The starting design is a nanobody (VHH) that finds no well-defined position in models with its target, a DUF1653 domain-containing protein from Rhodanobacter.

Target sequence: MQPTAGIYRHYKGQRYRVLGTAHHSETMEPLVVYQALYGDHGLWVRPAAMFSETIELDGEPIARFALEQAEPDPAEPGPTGLASNDPHA

Starting design: QLQLVESGGGLVQAGGSLRLSCTASGRVAVNGWFRQGPGKEREFVALIVVSSGSTYYADSVKGRFTISRDNAKNTLYLQMNSLKSEDTAVYYCAAVKSAYKDYGAKAYWGKGTRVTVSS

The two are predicted to dock like this:
Amino acid sequence: MQPTAGIYRHYKGQRYRVLGTAHHSETMEPLVVYQALYGDHGLWVRPAAMFSETIELDGEPIARFALEQAEPDPAEPGPTGLASNDPHA
Amino acid sequence: QLQLVESGGGLVQAGGSLRLSCTASGRVAVNGWFRQGPGKEREFVALIVVSSGSTYYADSVKGRFTISRDNAKNTLYLQMNSLKSEDTAVYYCAAVKSAYKDYGAKAYWGKGTRVTVSS
Repeated sequence: MQPTAGIYRHYKGQRYRVLGTAHHSETMEPLVVYQALYGDHGLWVRPAAMFSETIELDGEPIARFALEQAEPDPAEPGPTGLASNDPHA
Repeated sequence: QLQLVESGGGLVQAGGSLRLSCTASGRVAVNGWFRQGPGKEREFVALIVVSSGSTYYADSVKGRFTISRDNAKNTLYLQMNSLKSEDTAVYYCAAVKSAYKDYGAKAYWGKGTRVTVSS
């Protein structure tokens, strides 16, 4: 299940923007691409399952990243953007 | 240590076009462009997922900018058309390998290439 694009709050309080999804080139594991909305506004990637997981805090289940504001999907439709599948890249 | 080298910035008149390039020293999973205008925070412009070729754009550049990648050269491009004065910024190439922690993988960043759009 791919997370909806938008702004999420991490359980530690910081906010992130989900920009899109990827797959690990070798395992095909789905990944989430997101940007920190604090500090250097860095770009991050993590497994979608870990992004979407529930954690336990003080005995209570909470979302690791909770959706605060959905945003329009930034993806643009189109053909595969790569001219070749370079196995060494 | 992944190194990213941008090129292609410069001075261009509004309505004009410019193409940026970024060559990575090693394999990347996600490659993208960010920009920082005068007095602004670094903002997302576009990214491409290497394995699928999927592309994502900020609303402000959709229809005007095109991100692409030449995998054989390990080089990322940004074709910028219909440029506006608001596009004036230092453009940074960013790339991510992979990670699994709360902070995720830290992006590697280039030094940036300056784009100035004159009105």

All structures and shifts in binding described here are computed, not measured. Residues are numbered sequentially along each chain, not by an antibody scheme. Each mutant is made from, and compared with, the best design so far, called the working design.

## Mutant 1: A107W

If A107W is made in the binder's CDR3 loop, predicted binding goes down. The change replaces a methyl group with a bulky indole, but neither version docks reliably, so contacts cannot explain the decline. Ala107 stays.

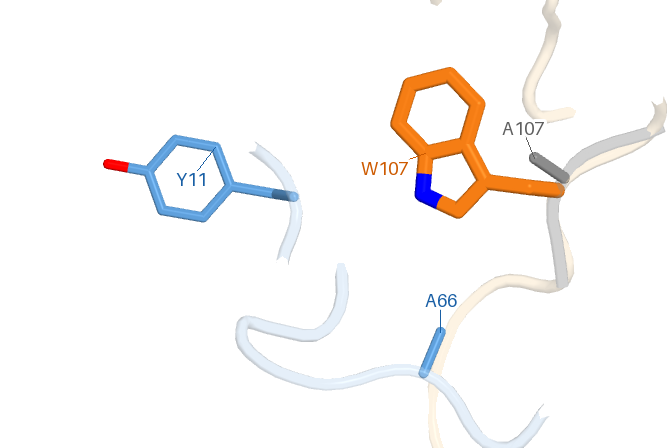
A107W near target Tyr11 and Ala66, with the old binder overlaid on the new pose (old side chain gray, new orange, target blue). The close-ups each come from a single predicted structure, whose polar contacts are dashed; the text follows the consensus of the predictions, so the two can differ.

## Mutant 2: G53Y, K101Y, Y103I

Due to G53Y in CDR2 with K101Y and Y103I in CDR3, the modelled interaction is undermined. The binder still lacks a settled position, leaving no dependable contacts to interpret. The starting design remains the working design.

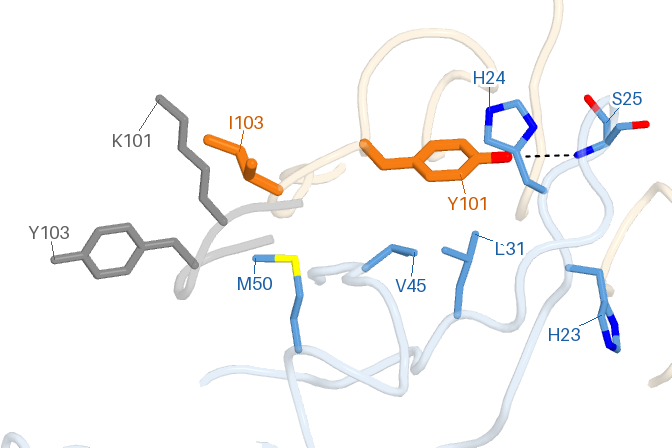
K101Y and Y103I near target His24, Val45 and Met50, with the old binder overlaid on the new pose.

## Mutant 3: V50Q

As for V50Q, the binder is predicted to end up binding about as well as before. Its placement is uncertain with either hydrophobic valine or polar glutamine at this CDR2 position, and the change is not kept.

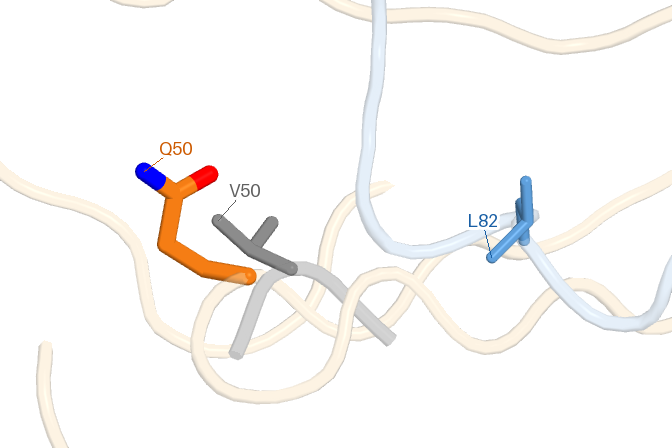
V50Q beside target Leu82.

## Mutant 4: A29L

In terms of predicted binding, A29L makes the binder far superior to the working design. The complex now takes a defined arrangement, in which Leu29 of CDR1 grazes target His23, Leu31 and Val45. Such light contact hardly explains so large a gain; the longer hydrophobic side chain may also help to position the binder's loops. A29L is carried forward.

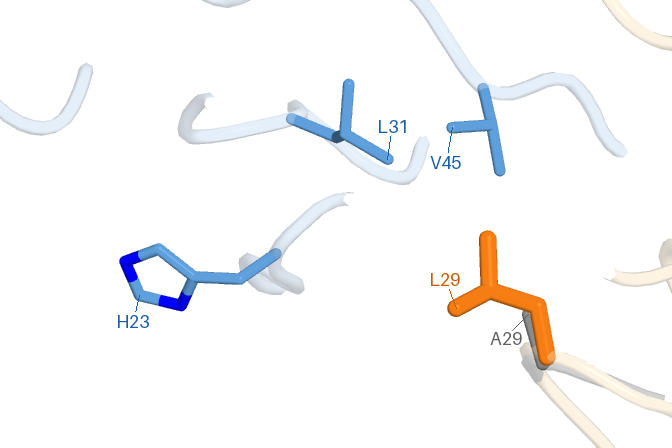
A29L with target His23, Leu31 and Val45.

## Mutant 5: L47Y, S51I, Y103F

L47Y, S51I and Y103F within the binding region strongly disfavor computed binding. Beforehand, binder Leu47, just ahead of CDR2, rests on target Val33, Ser51 brushes target His23, and Tyr103 lies against target Pro47 and Met50. Afterwards the binder has no reliable placement. Tyrosine may be too bulky at position 47, but its effect is not isolated. All three changes are dropped.

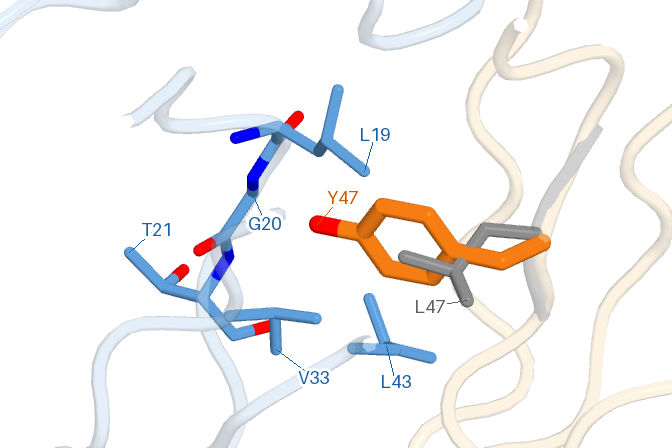
L47Y overlaid on the earlier pose, near target Leu19, Val33 and Leu43.

## Mutant 6: L29A, K106E, A107M

If L29A, K106E and A107M are made together, predicted binding falls steeply, and the defined arrangement disappears. In the working design, Lys106 forms a salt bridge with target Asp40 and leans on target Trp44, while Ala107 sits against target Leu43 and shares a backbone hydrogen bond with it. Glutamate could repel Asp40 and methionine could crowd the backbone pairing, although undoing A29L might account for the loss alone. None is kept.

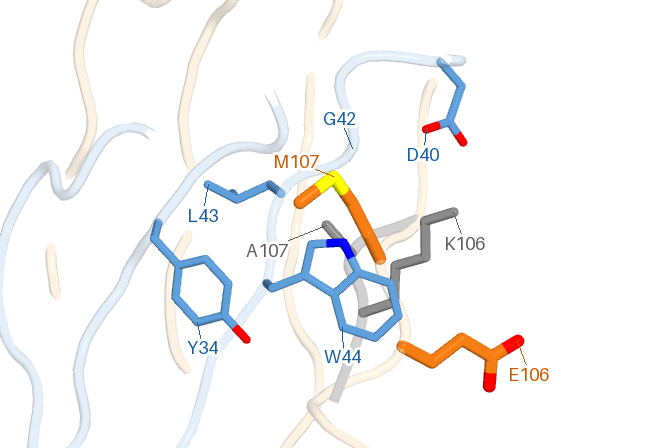
K106E and A107M overlaid on the earlier pose, near target Asp40, Leu43 and Trp44.

## Mutant 7: Y56L

Due to Y56L, just after CDR2, the predicted interaction is severely undermined. Binder Tyr56 lies across target Gly20, Pro74 and Ala75 and hydrogen-bonds to the backbone of target Thr21. Leucine touches target Leu19, Pro74 and Ala75 but has no hydroxyl to make that bond.

Its neighbors also let go of target Glu76: Thr55 loses a backbone hydrogen bond and Tyr57 its packing. This suggests that Tyr56 anchors the whole segment, and it is retained.

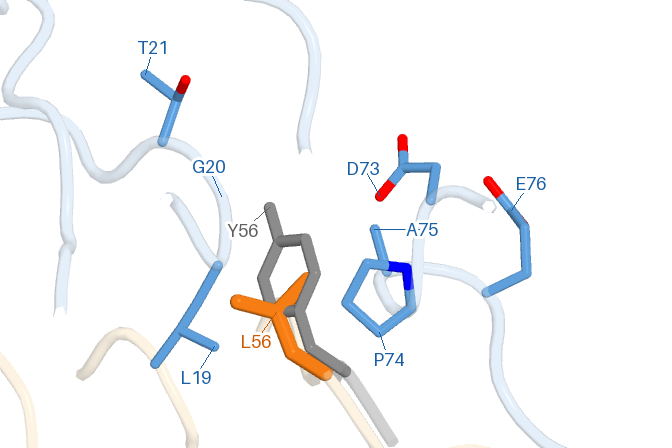
Y56L among target Leu19, Gly20, Thr21, Pro74, Ala75 and Glu76.

## Mutant 8: G104M

As for G104M, the binder ends up with far better computed binding. Gly104 of CDR3 only skims target Trp44, Val45 and Arg46, whereas Met104 settles against Trp44 and Arg46. A flexible, nonpolar side chain suits both the indole ring and the hydrocarbon stem of arginine, and probably covers surface that glycine leaves open. G104M joins A29L in the working design.

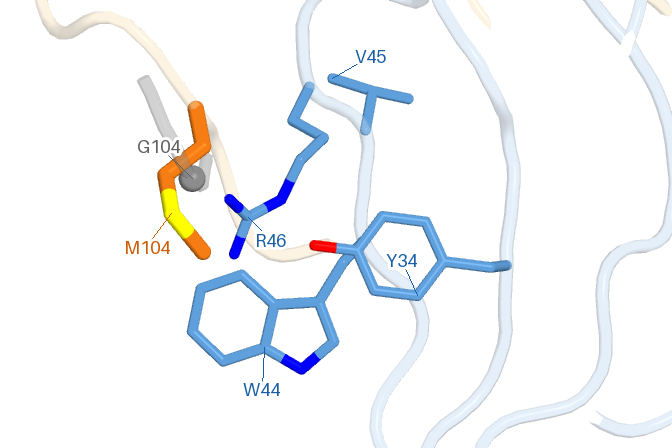
G104M with target Tyr34, Trp44, Val45 and Arg46.

## Mutant 9: V30L, Y100L, Y103F

In terms of expected binding, V30L, Y100L and Y103F make the binder far inferior to the working design. Positions 30 and 103 keep their respective contacts with target Val33 and Met50. Tyr100, however, lies against target His24 and Val45, with a backbone hydrogen bond to His24, while Leu100 only grazes these and target Leu31. That makes Y100L the likeliest cause, though unproven. The set is discarded.

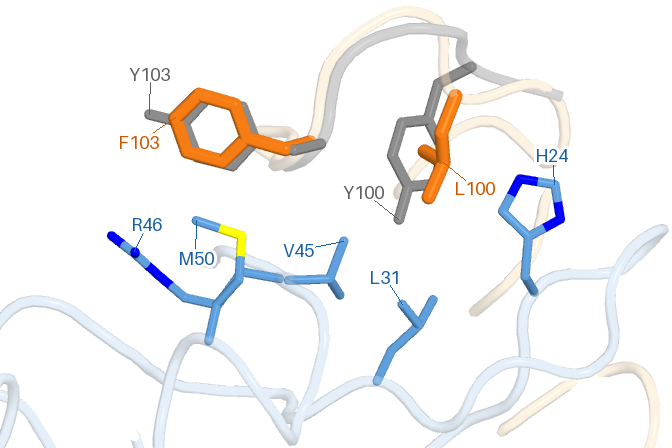
Y100L and Y103F near target His24, Val45 and Met50.

## Mutant 10: L47F, Y56L, V96F

L47F, Y56L and V96F on the binding face heavily disfavor predicted binding. Binder Leu47 had met target Val33, and Val96 of CDR3 target Val45, but the mutant no longer docks convincingly. Since Y56L is damaging alone, little can be concluded about either phenylalanine. The working design stands.

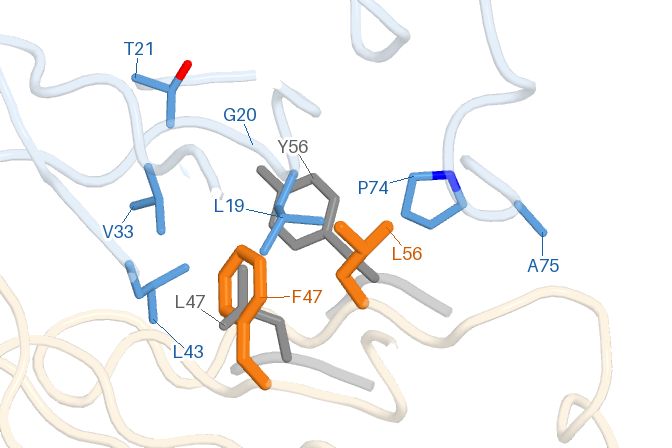
L47F and Y56L near target Thr21, Val33 and Pro74.

## Mutant 11: K106F

If K106F is made, modelled binding drops sharply, and the binder's position becomes uncertain. Phenylalanine could in principle lie on target Trp44 as lysine does, but it cannot form the salt bridge with target Asp40. This single change points to a need for lysine's charge or its slender shape, and Lys106 stays.

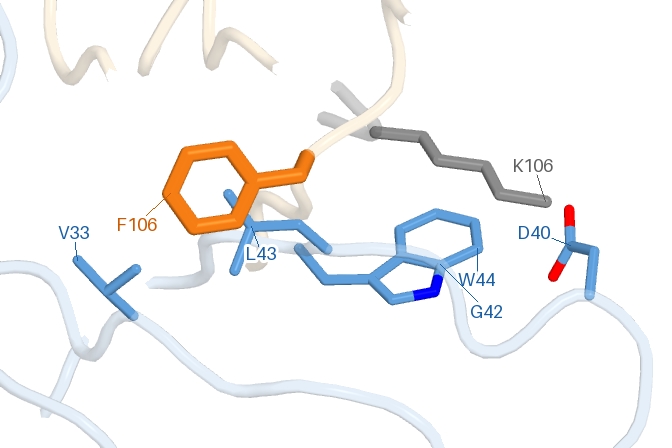
K106F overlaid on the earlier pose, near target Asp40 and Trp44.

## Mutant 12: Y103Q

With Y103Q, the computed interaction is essentially undisturbed. Binder Tyr103 rests on target Met50, whereas Gln103 rests on target Pro47. One contact apparently substitutes for the other, so an aromatic ring seems unnecessary here. The change is not adopted.

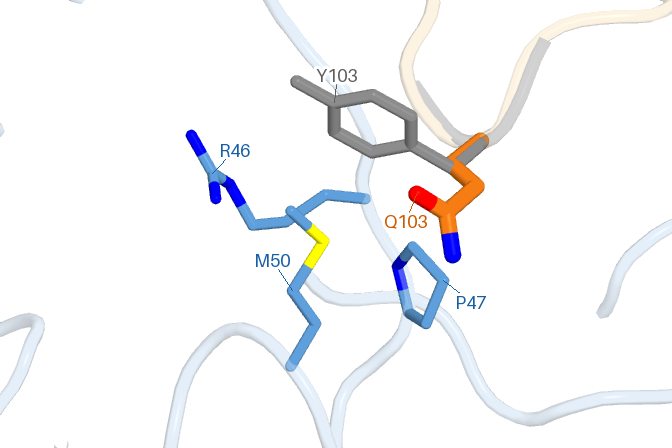
Y103Q with target Arg46, Pro47 and Met50.

## Mutant 13: K106V

As for K106V, the binder is expected to bind far worse, and it again has no clear placement. Short, uncharged valine cannot reproduce lysine's reach to target Asp40. Because small and large nonpolar residues both fail, excess bulk alone is an unlikely explanation. Lys106 is retained.

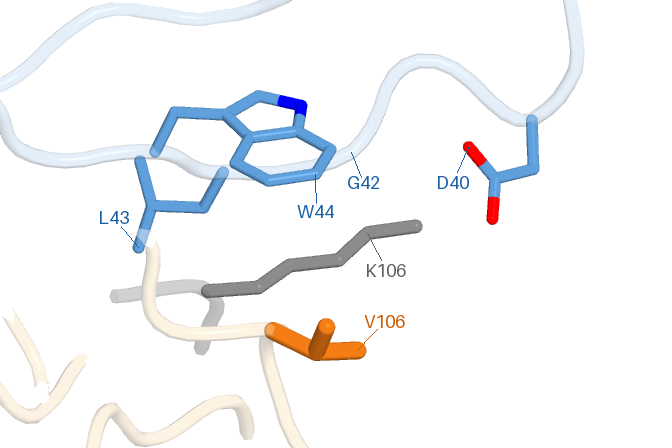
K106V near target Asp40, Leu43 and Trp44.

## Mutant 14: V30G, S52D, Y100K

In terms of predicted binding, V30G, S52D and Y100K leave the binder far below the working design, with no trustworthy docked structure. Glycine removes the side chain that meets target Val33, and lysine replaces the ring lying on target His24 and Val45. Binder Ser52 has no consistent target contact to lose. Lost packing is a plausible cause, but the effects cannot be separated, and none of the changes is kept.

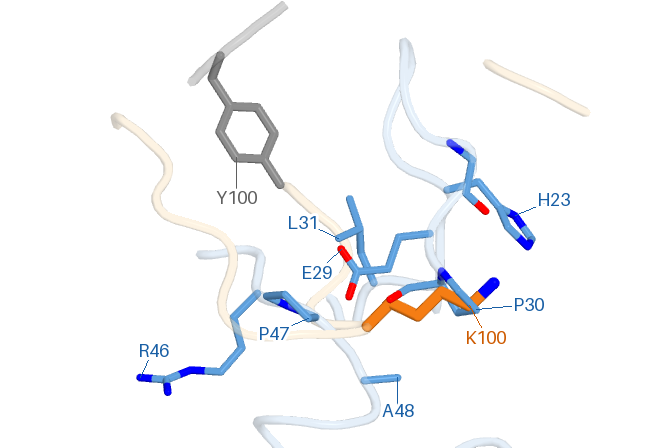
Y100K overlaid on the earlier pose, near target His23, Leu31 and Arg46.

## Mutant 15: K106Y

K106Y within CDR3 strongly disfavors modelled binding, and the docking becomes ill-defined. Tyrosine offers a ring for target Trp44 and a hydroxyl that might bond to target Asp40, yet a neutral donor appears to be no substitute for lysine's salt bridge. The working design keeps Lys106.

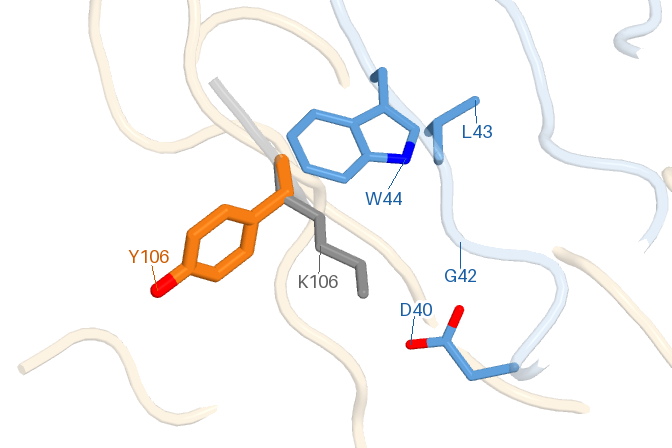
K106Y overlaid on the earlier pose, near target Asp40 and Trp44.

## Mutant 16: T55K, V96I, A99S

If T55K, V96I and A99S are made together, predicted binding goes up. Lys55 keeps the backbone hydrogen bond with target Glu76 and adds packing against it. Where Val96 meets only target Val45, the slightly larger Ile96 also reaches target Leu43 and Trp44. Ala99 brushes target Ser25 and Glu26, and Ser99 only the latter.

Elsewhere, binder Leu47 shifts from target Val33 to Leu19. This mutant alone cannot apportion the gain, and all three changes are carried forward.

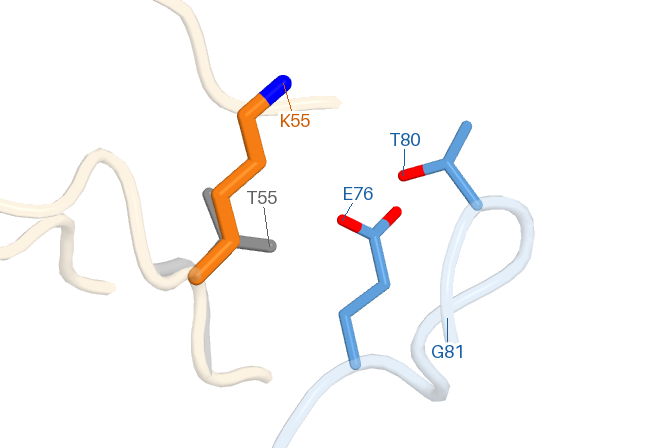
T55K with target Glu76, Thr80 and Gly81.

## Mutant 17: K55T

With the reversion K55T, the predicted interaction is largely undisturbed. Threonine preserves the backbone pairing with target Glu76 and trades lysine's packing for another hydrogen bond to it, while binder Ile48 gains contact with target Gly81. The preceding gain therefore probably comes from V96I, A99S or both, with the contacts pointing to Ile96. Lys55 stays in the working design.

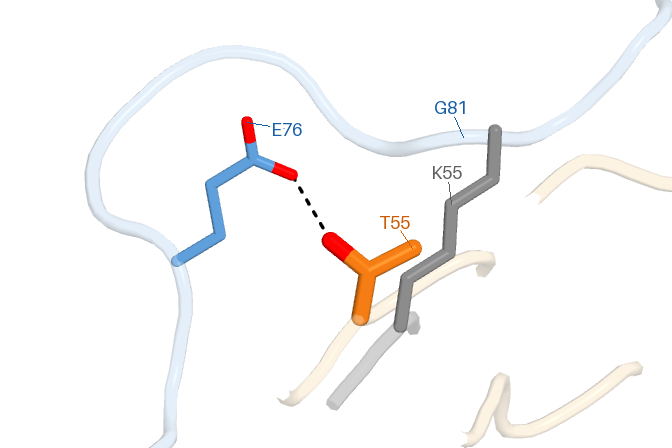
K55T with target Glu76 and Gly81.

## Mutant 18: Y100S, M104E, K106V

As for Y100S, M104E and K106V, the binder ends up binding far worse in the prediction. Ser100 makes a backbone hydrogen bond to target His24 but lacks tyrosine's packing there. Glu104 exchanges methionine's packing on target Trp44 and Arg46 for a salt bridge with Arg46. Val106 still touches Trp44 but loses the bridge to target Asp40. The new ion pair apparently cannot offset these losses, although K106V, already harmful alone, obscures the effects of the other two. The set is rejected.

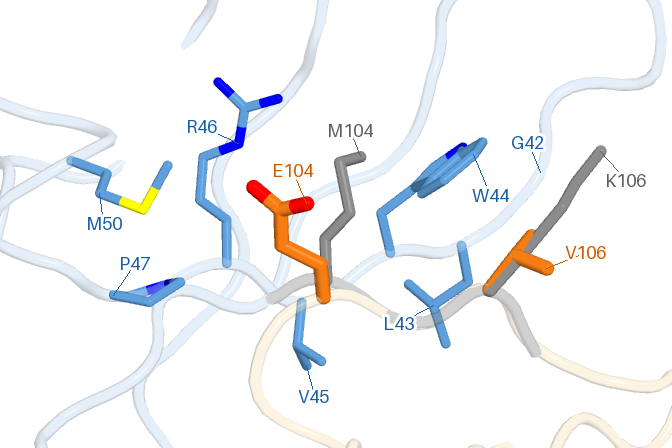
M104E and K106V near target Leu43, Trp44 and Arg46.

## Mutant 19: K55N, S98A, M104D

In terms of computed binding, K55N, S98A and M104D make the binder inferior to the working design. Asn55 keeps the backbone bond with target Glu76 but not the packing, and Ala98 preserves serine's backbone bond to target Ser25. Asp104 still lies against target Trp44 and Arg46, without forming a salt bridge. Binder Lys62 and Tyr103 gain contacts with target Glu76 and Pro47, respectively.

These contacts do not clearly explain the decline, though partly burying a charge beside Trp44 may be costly. None of the changes is kept.

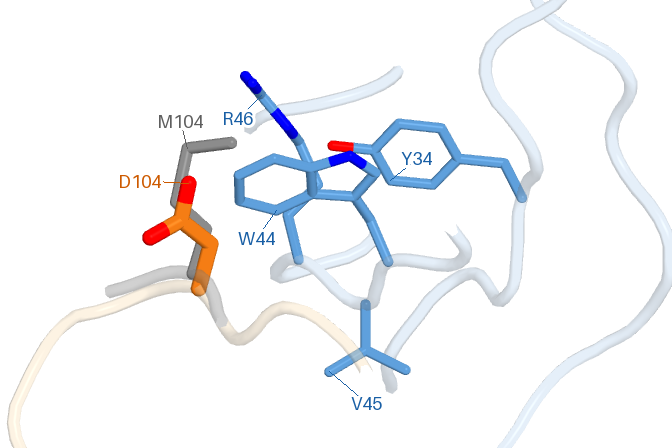
M104D with target Tyr34, Trp44 and Arg46.

## What the target favors

The best design overall is mutant 16, which carries A29L, T55K, V96I, A99S and G104M. It has a confidently modelled interface and is predicted to bind far better than the starting design.

Final design: QLQLVESGGGLVQAGGSLRLSCTASGRVLVNGWFRQGPGKEREFVALIVVSSGSKYYADSVKGRFTISRDNAKNTLYLQMNSLKSEDTAVYYCAAIKSSYKDYMAKAYWGKGTRVTVSS

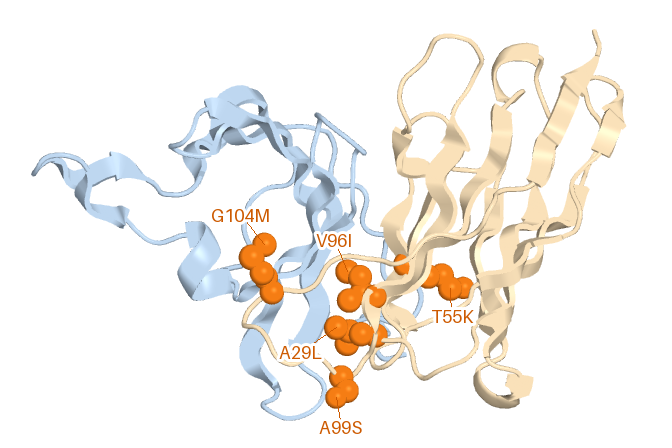
The final complex, with the target pale blue, the binder pale orange and side chains that differ from the start as orange spheres.

The predictions favor a binder whose CDR3 runs along the target strand from Leu43 to Arg46, with binder Ala105 and Ala107 pairing backbone to backbone with target Val45 and Leu43. Nonpolar side chains suit this strand: methionine at binder position 104 and probably isoleucine at 96. Lysine is favored at 106, where it reaches both target Asp40 and Trp44. In CDR1, leucine is much preferred to alanine at 29, despite its slight contact.

A second anchor is binder Tyr56, which spans target Gly20, Thr21, Pro74 and Ala75 and appears to hold its neighbors against target Glu76. Binder Tyr100, on target His24, also seems worth keeping, although it is only ever replaced alongside other changes. There is more freedom at binder positions 55, which accepts threonine or lysine, and 103, which accepts tyrosine or glutamine.

The predictions argue most clearly against phenylalanine, valine or tyrosine at 106 and leucine at 56. With less certainty, because the evidence comes from combined changes, they also discourage acidic residues at 104, aromatic residues at 47 and removal of the ring at 100.